Client: The target is the antitoxin SocA-like Panacea domain-containing protein.

Target sequence: MHDARNIANILVRKAAEDGNTLTPMQLLKLVYIAHGWMLGLYGVPLIRNPIQAWKFGPVIPVLYYSIRQFRDNPVVGEIACEQNDPDLVLVETNLLEQIYAQYGGKSGIALSNLTHKEGSPWDRVFDEERYGVVIPNDIIQEHYAQLAE

Starting minibinder sequence: MENLSPPERDEEEFEEDFELLKAKARARGLSTDPNDDNADDSPTGLSDSEIPKAIVELFRERFGDLLPSR

In silico complex, binder last:
């Protein structure tokens, strides 16, 4: 398992290789979607950090707090992370390539809409009366495993 | 009010950032419609409903021996 900030740095680097940038909203959703696909395909988490259901979709607070200074602008520079994560294995590397290829050009708005649709893991736990509700990995896995059928 | 916590204020700031993104997109003539599933806007030309099949097919081809049983 990896820290979401380290995964986000990989995605920022992939975008830079294409001459592109990613906003905080894009990064938050791309890391969530990658985590969901890892759960759906292999039944194991990509990130160790909790994912919460906020009004406009899933958010990874540890990552959000590290990049929120950029607001609606591109994230520039490496995101600081003191975690000593293991190297990515080949499956994880290929997953991040596909997440970037398939989803990386979508706007933060499009990614937000995709991840908070009716029936999504977010929808199953979101409560307007509560803040910080965690989206359990079991619910995320169920959704992405169904997509993989 | 006295039950508000720092996470509640942070969620409100995130919501403000989302609204800024929508305003910026509208100023540029871009769609903010939640129901817009236009394949022409996708990096690979695939709609949101087509992307799962492409991912699964790739991983079955490359890692079929390592995929867990469904």
């Amino acid at each position: 398992m990896h820290d979401a900030r380290n995964i986000a740095n990989i995605l920022v680097r992939k975008a830079a290789e294409d001459g592109n940038t990613l906003t905080p909203m894009q990064l938050l959703k791309l890391v969530y979607i990658a985590h969901g696909w890892m759960l759906g395909l292999y039944g194991v988490p990509l990130i160790r950090n909790p994912i919460q259901a906020w009004k406009f979709g899933p958010v990874i607070p540890v990552l959000y707090y590290s990049i929120r200074q950029f607001r609606d602008n591109p994230v520039v520079g490496e995101i600081a992370c003191e975690q000593n994560d293991p190297d990515l294995v080949l499956v994880e590397t290929n997953l991040l390539e596909q997440i970037y290829a398939q989803y990386g050009g979508k706007s933060g708005i499009a990614l937000s809409n995709l991840t908070h649709k009716e029936g999504s893991p977010w929808d199953r736990v979101f409560d307007e009366e509560r803040y910080g509700v965690v989206i359990p990995n079991d619910i995320i896995q169920e959704h992405y495993a169904q997509l993989a059928e | 009010m006295e039950n508000l916590s720092p996470p509640e204020r942070d969620e409100e700031e995130f919501e403000e950032d989302f609204e800024l993104l929508k305003a910026k997109a509208r100023a540029r003539g871009l769609s903010t419609d939640p129901n817009d599933d236009n394949a022409d806007d996708s990096p690979t030309g695939l709609s949101d409903s087509e992307i799962p099949k492409a991912i699964v097919e790739l991983f079955r081809e490359r890692f079929g021996d390592l995929l867990p049983s469904r």

Consultant: Every structure here is a computed model of binder and target, and every outcome is a prediction, not a measurement.

Client: Is the binder's E11Q mutant predicted to bind more tightly or more loosely than the starting design?

Consultant: Neither; it is predicted to bind about as well, so the start remains the baseline. E11, in the binder's first helix, hydrogen-bonds to target W54 and the backbone of G132. Glutamine loses both bonds but still rests against target W54 and Y131, which suggests those bonds add little.

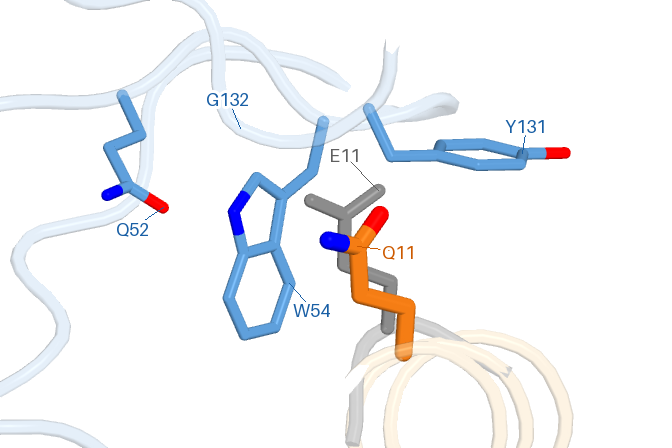
E11Q beside target Q52, W54, Y131 and G132, with the old side chain gray, the new one orange and target residues blue. The close-ups each come from a single predicted structure, whose polar contacts are dashed; the text follows the consensus of the predictions, so the two can differ.

Client: Does D48F retain, exceed or fall short of the baseline's predicted binding?

Consultant: It exceeds it and becomes the baseline. In the second helix, D48 forms a salt bridge with target K106 and touches L114. Phenylalanine contacts both, plus target Y103, A110 and L111. Covering this largely nonpolar patch probably outweighs the charge pair. Binder loops also shift: P34 gains target H116 and K117, while T44 loses its hydrogen bond to target Q102.

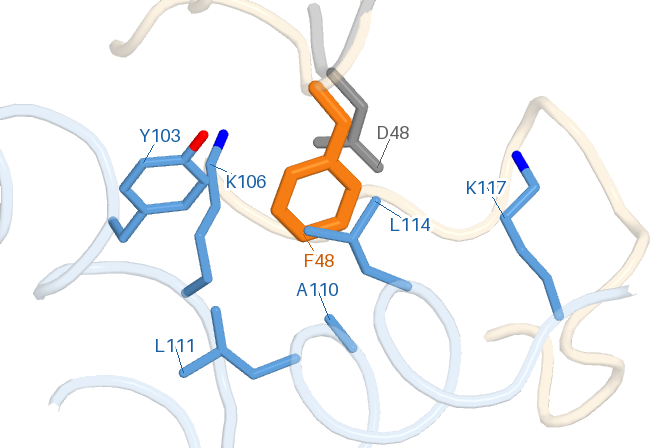
D48F among target Y103, K106, A110, L111 and L114.

Client: Briefly, L20Y and binding?

Consultant: No predicted effect, so leucine stays. L20, in the first helix, only grazes target D72. Tyrosine makes fuller contact, but a ring against a charged carboxylate may offer little.

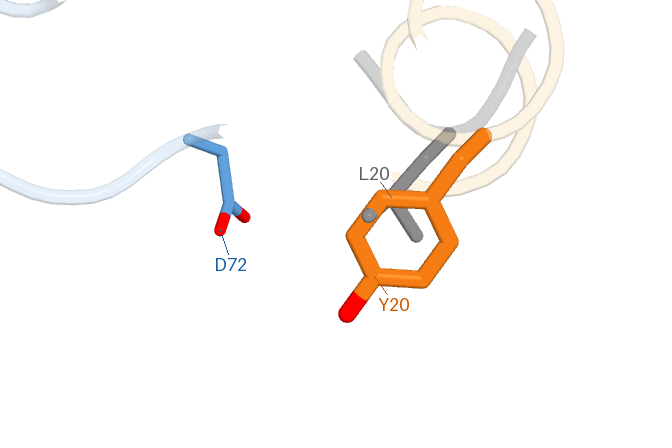
L20Y next to target D72.

Client: Would K22Y+D41L strengthen the binder's grip?

Consultant: Yes, the modelled grip strengthens, and both mutations join the baseline. First-helix K22 skims target F56 and I109, whereas tyrosine settles against I109. Loop residue D41 hydrogen-bonds to target S107; leucine gives that up and just brushes K106. Meanwhile, the backbone of binder A39 gains a hydrogen bond to target K106. Better packing or a resettled loop could be responsible, and neither mutation can take the credit alone.

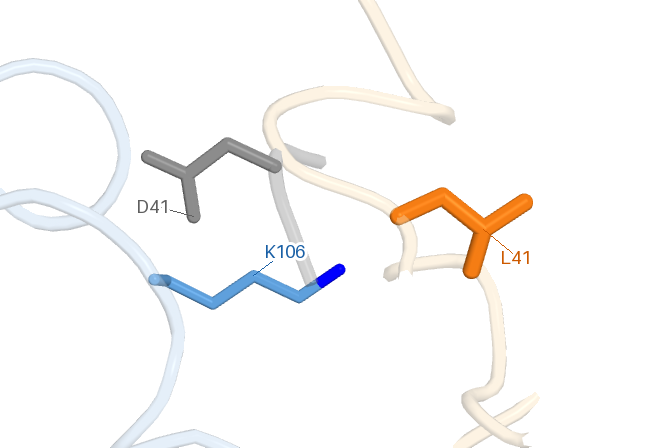
D41L near target K106, with the old binder laid onto the new pose.

Client: Does the E8D mutant bind more tightly or more loosely than the baseline?

Consultant: About equally in the prediction, so E8 stays. The shorter aspartate, in the first helix, loses steady contact with target Y131, and binder D10 loses its hydrogen bond to target Y65. Both contacts appear dispensable.

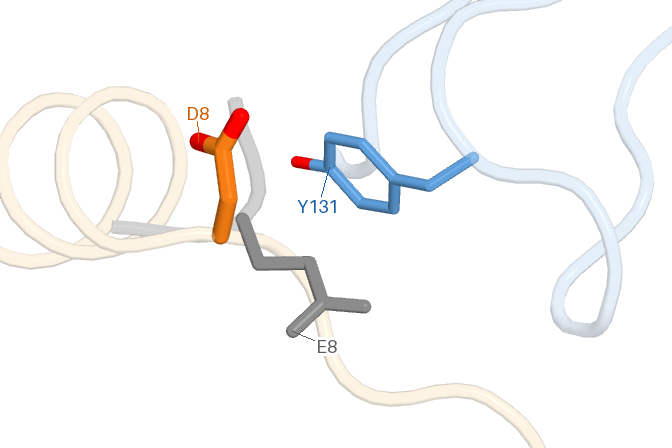
E8D near target Y131.

Client: Does E15A match the baseline's binding, surpass it or fall below it?

Consultant: It is predicted to surpass it, and is carried forward. First-helix E15 lies against target K55 and F56; alanine keeps only F56. The contacts alone don't explain the gain. Alanine may favor the helix, or spare the cost of holding a charge against an aromatic ring.

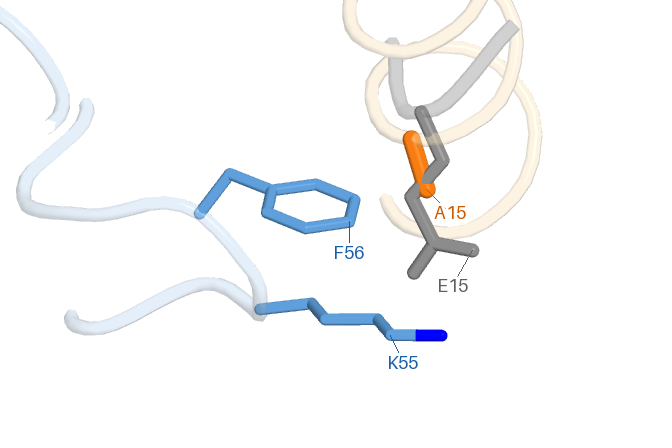
E15A beside target K55 and F56.

Client: In short, what does A39R do to binding?

Consultant: It impairs predicted binding, so alanine stays. The backbone bond from this loop position to target K106 disappears, as does the one from binder T32 to target N113, and arginine finds no steady partner. A long, positive side chain near a lysine may unsettle the loop.

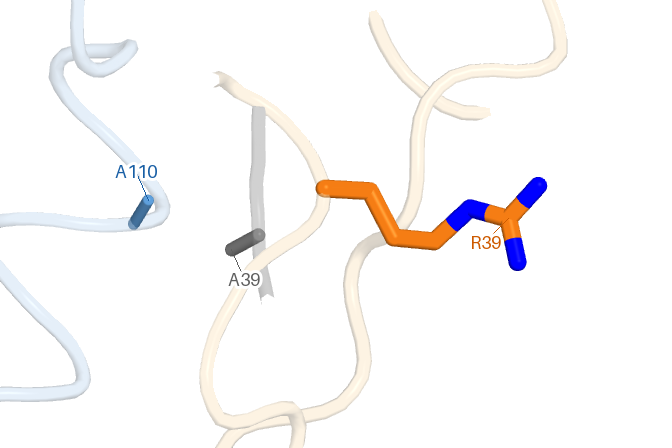
A39R near target A110.

Client: Would I55W give a firmer hold on the target?

Consultant: No, the predicted hold is far weaker, and isoleucine stays. In the second helix, I55 contacts target W37. Tryptophan also reaches target L41, L95, Q98, I99 and Q102, but binder L58 loses target Q98 and binder F14 loses target L28. The ring is probably too bulky for this site, so its extra contacts may reflect crowding.

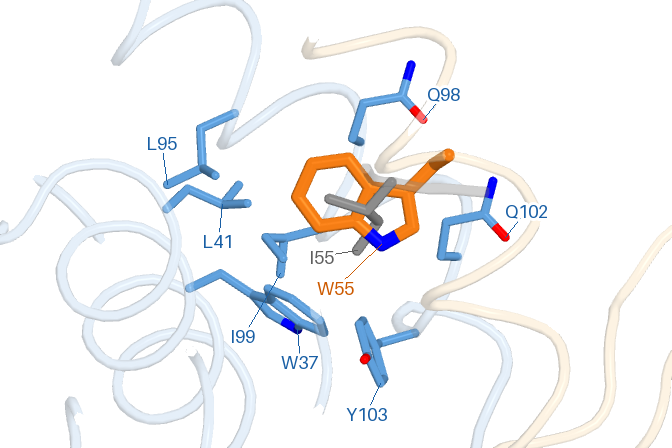
I55W among target W37, L41, L95, Q98, I99 and Q102.

Client: Is binding tighter or looser with F59M?

Consultant: Neither, by prediction, and the baseline keeps F59. This second-helix ring sits against target L41, Y42, N94 and L95. Methionine preserves those contacts and adds V91, so a flexible hydrophobic side chain seems an adequate substitute.

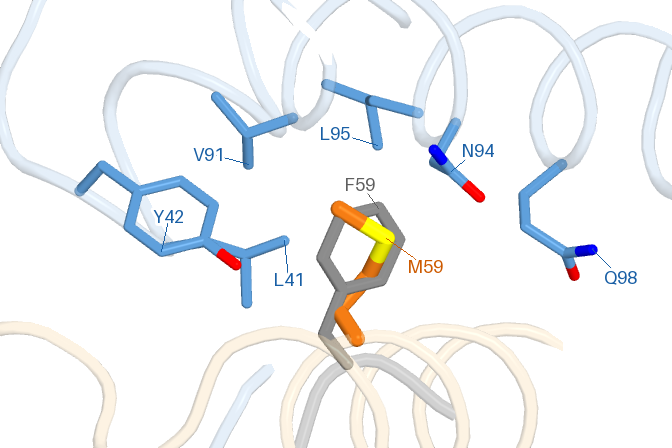
F59M among target L41, Y42, V91, N94 and L95.

Client: Does E12V retain, exceed or fall short of the baseline's binding?

Consultant: It retains it in the model and is not adopted. Valine trades a hydrogen bond from the first helix to target Y131 for a glancing touch. Binder L4 and A15 gain contacts with target Y131 and K55 respectively, which may compensate.

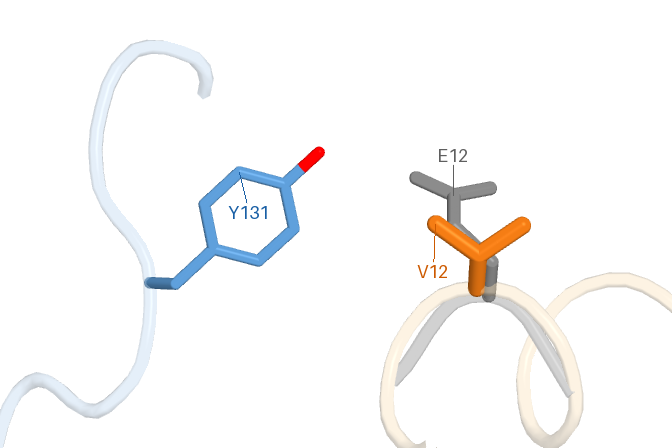
E12V next to target Y131.

Client: Briefly, P68I and binding?

Consultant: No computed effect, so proline stays. In the binder's tail, P68 touches target Y42. Isoleucine instead meets target A145 and A148, while binder L67 gains a backbone hydrogen bond with target L41. The tail seems to have comparable ways of lying on the target.

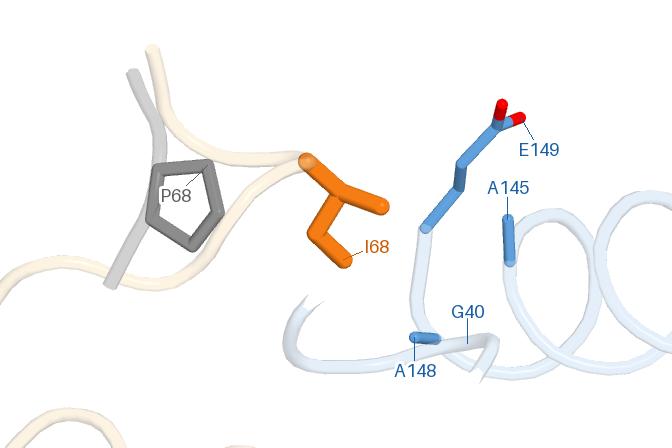
P68I near target A145 and A148, with the old binder laid onto the new pose.

Client: Would E8Y+F18L strengthen the grip?

Consultant: No, the predicted grip weakens greatly, and both first-helix mutations are dropped. Tyrosine contacts target Y131 as E8 does. F18 spans target M25, F56, I109 and S112, while leucine reaches only M25 and F56. Binder T32 and A39 also lose their backbone bonds to the target. The missing ring is the likelier cause, but neither mutation is tested alone.

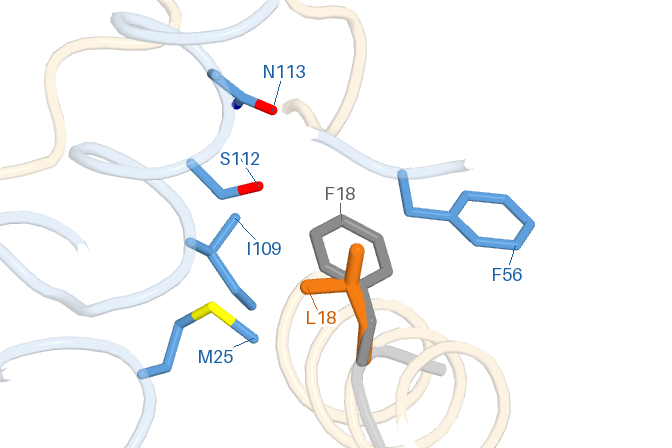
F18L among target M25, F56, I109 and S112.

Client: Does the D17L mutant bind more tightly or more loosely?

Consultant: More tightly, the prediction says, and it becomes the baseline. First-helix D17 forms a salt bridge with target R71. Leucine still touches R71 and adds target M25 and D72, plausibly extending the nonpolar face around binder F14 and F18. Binder E13 also gains a hydrogen bond to target Y64, although binder Y22 loses target I109.

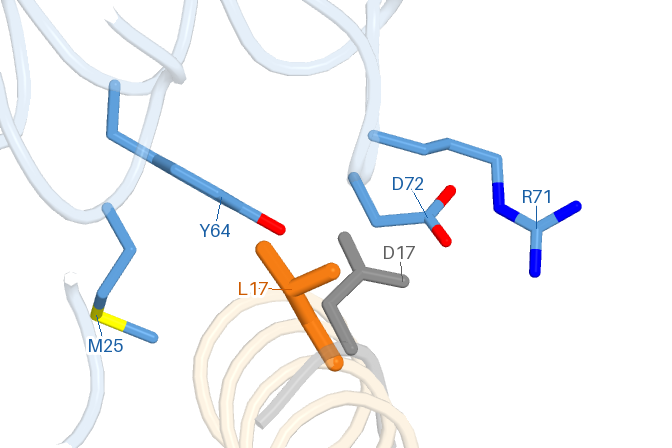
D17L beside target M25, Y64, R71 and D72.

Client: Does K24Y match, exceed or fall short of that baseline?

Consultant: It falls far short in predicted binding, so lysine stays. K24, in the first helix, makes a salt bridge with target D72, while tyrosine has no steady contact. Binder L17 and L20 also lose target M25 and D72 respectively. The charge pair may anchor this end of the helix.

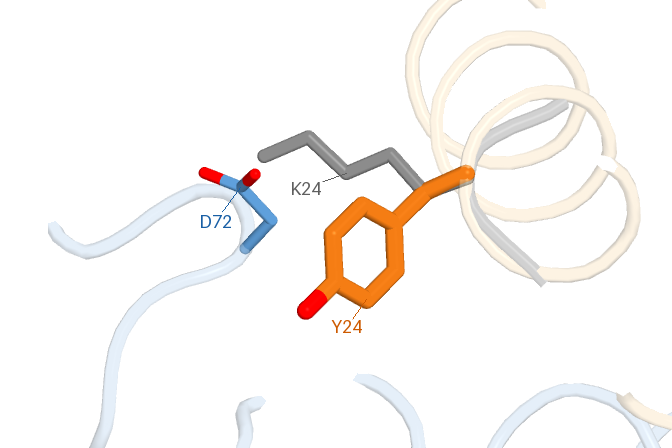
K24Y near target D72.

Client: In short, what does E11Q do on the present baseline?

Consultant: Predicted binding is again about unchanged, and E11 stays. Glutamine loses the hydrogen bonds to target W54 and G132 while remaining against W54 and Y131. Seeing this on two backgrounds supports the view that those bonds matter little.

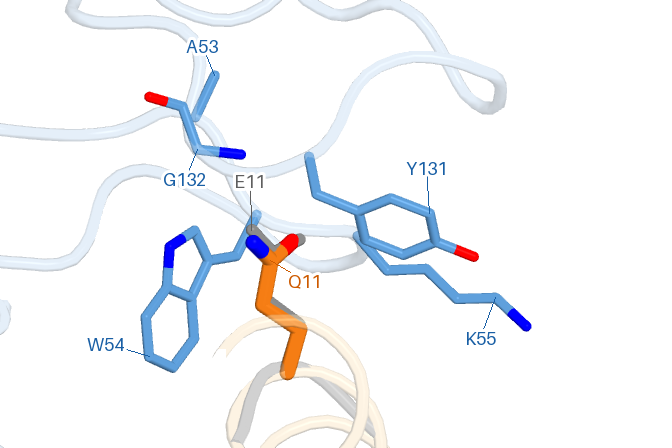
E11Q beside target W54, Y131 and G132.

Client: Would F48S tighten the binder's hold?

Consultant: No, it loosens the predicted hold, so phenylalanine stays. Serine hydrogen-bonds to target K106 but gives up the ring's contacts with Y103, A110, L111 and L114. Both aspartate and serine fare worse than phenylalanine here, which points to nonpolar coverage as the advantage.

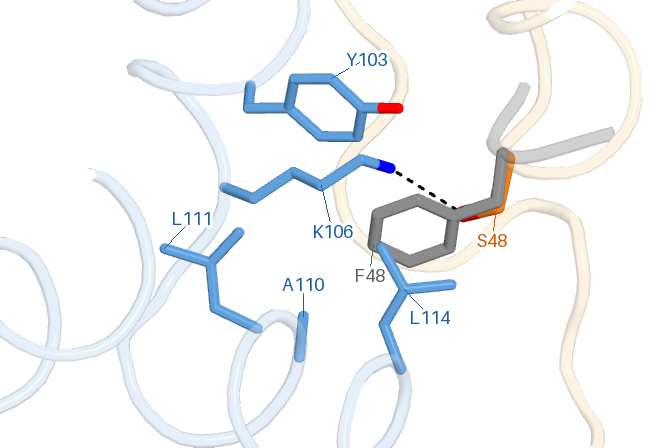
F48S among target Y103, K106, A110, L111 and L114.

Client: Which design is best overall?

Consultant: The one carrying E15A+D17L+K22Y+D41L+D48F. Its predicted binding is far better than the start's, and its interface is modelled with confidence.

Its sequence: MENLSPPERDEEEFAELFELLYAKARARGLSTDPNDDNADLSPTGLSFSEIPKAIVELFRERFGDLLPSR

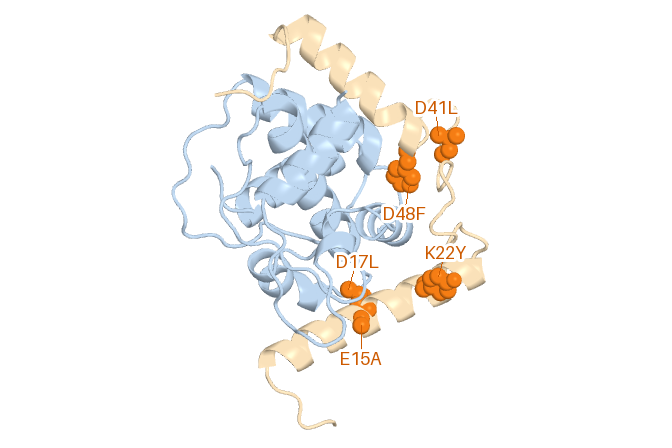
The final complex, with the target pale blue, the binder pale orange and the mutated side chains as orange spheres.

Client: What does this target want from a binder?

Consultant: The predictions favor two helices with well-fitted nonpolar faces. On the first, they favor leucine at 17 beside target M25, a small alanine at 15 against target F56, and probably phenylalanine at 18. Binder F14 and L21 share that face, though neither is varied. Lysine at 24, paired with target D72, looks like a charge worth keeping.

On the second helix, they favor phenylalanine at 48 over target Y103, L111 and L114, a moderately sized isoleucine at 55 against target W37, and either phenylalanine or methionine at 59. Binder Y22 and L41 are supported only as a pair, and the single mutations at 8, 11, 12, 20 and 68 make little difference.

The predictions argue against tryptophan's bulk at 55, a small polar residue at 48, losing the salt bridge at 24, and arginine at 39, where the binder's loop backbone meets target K106.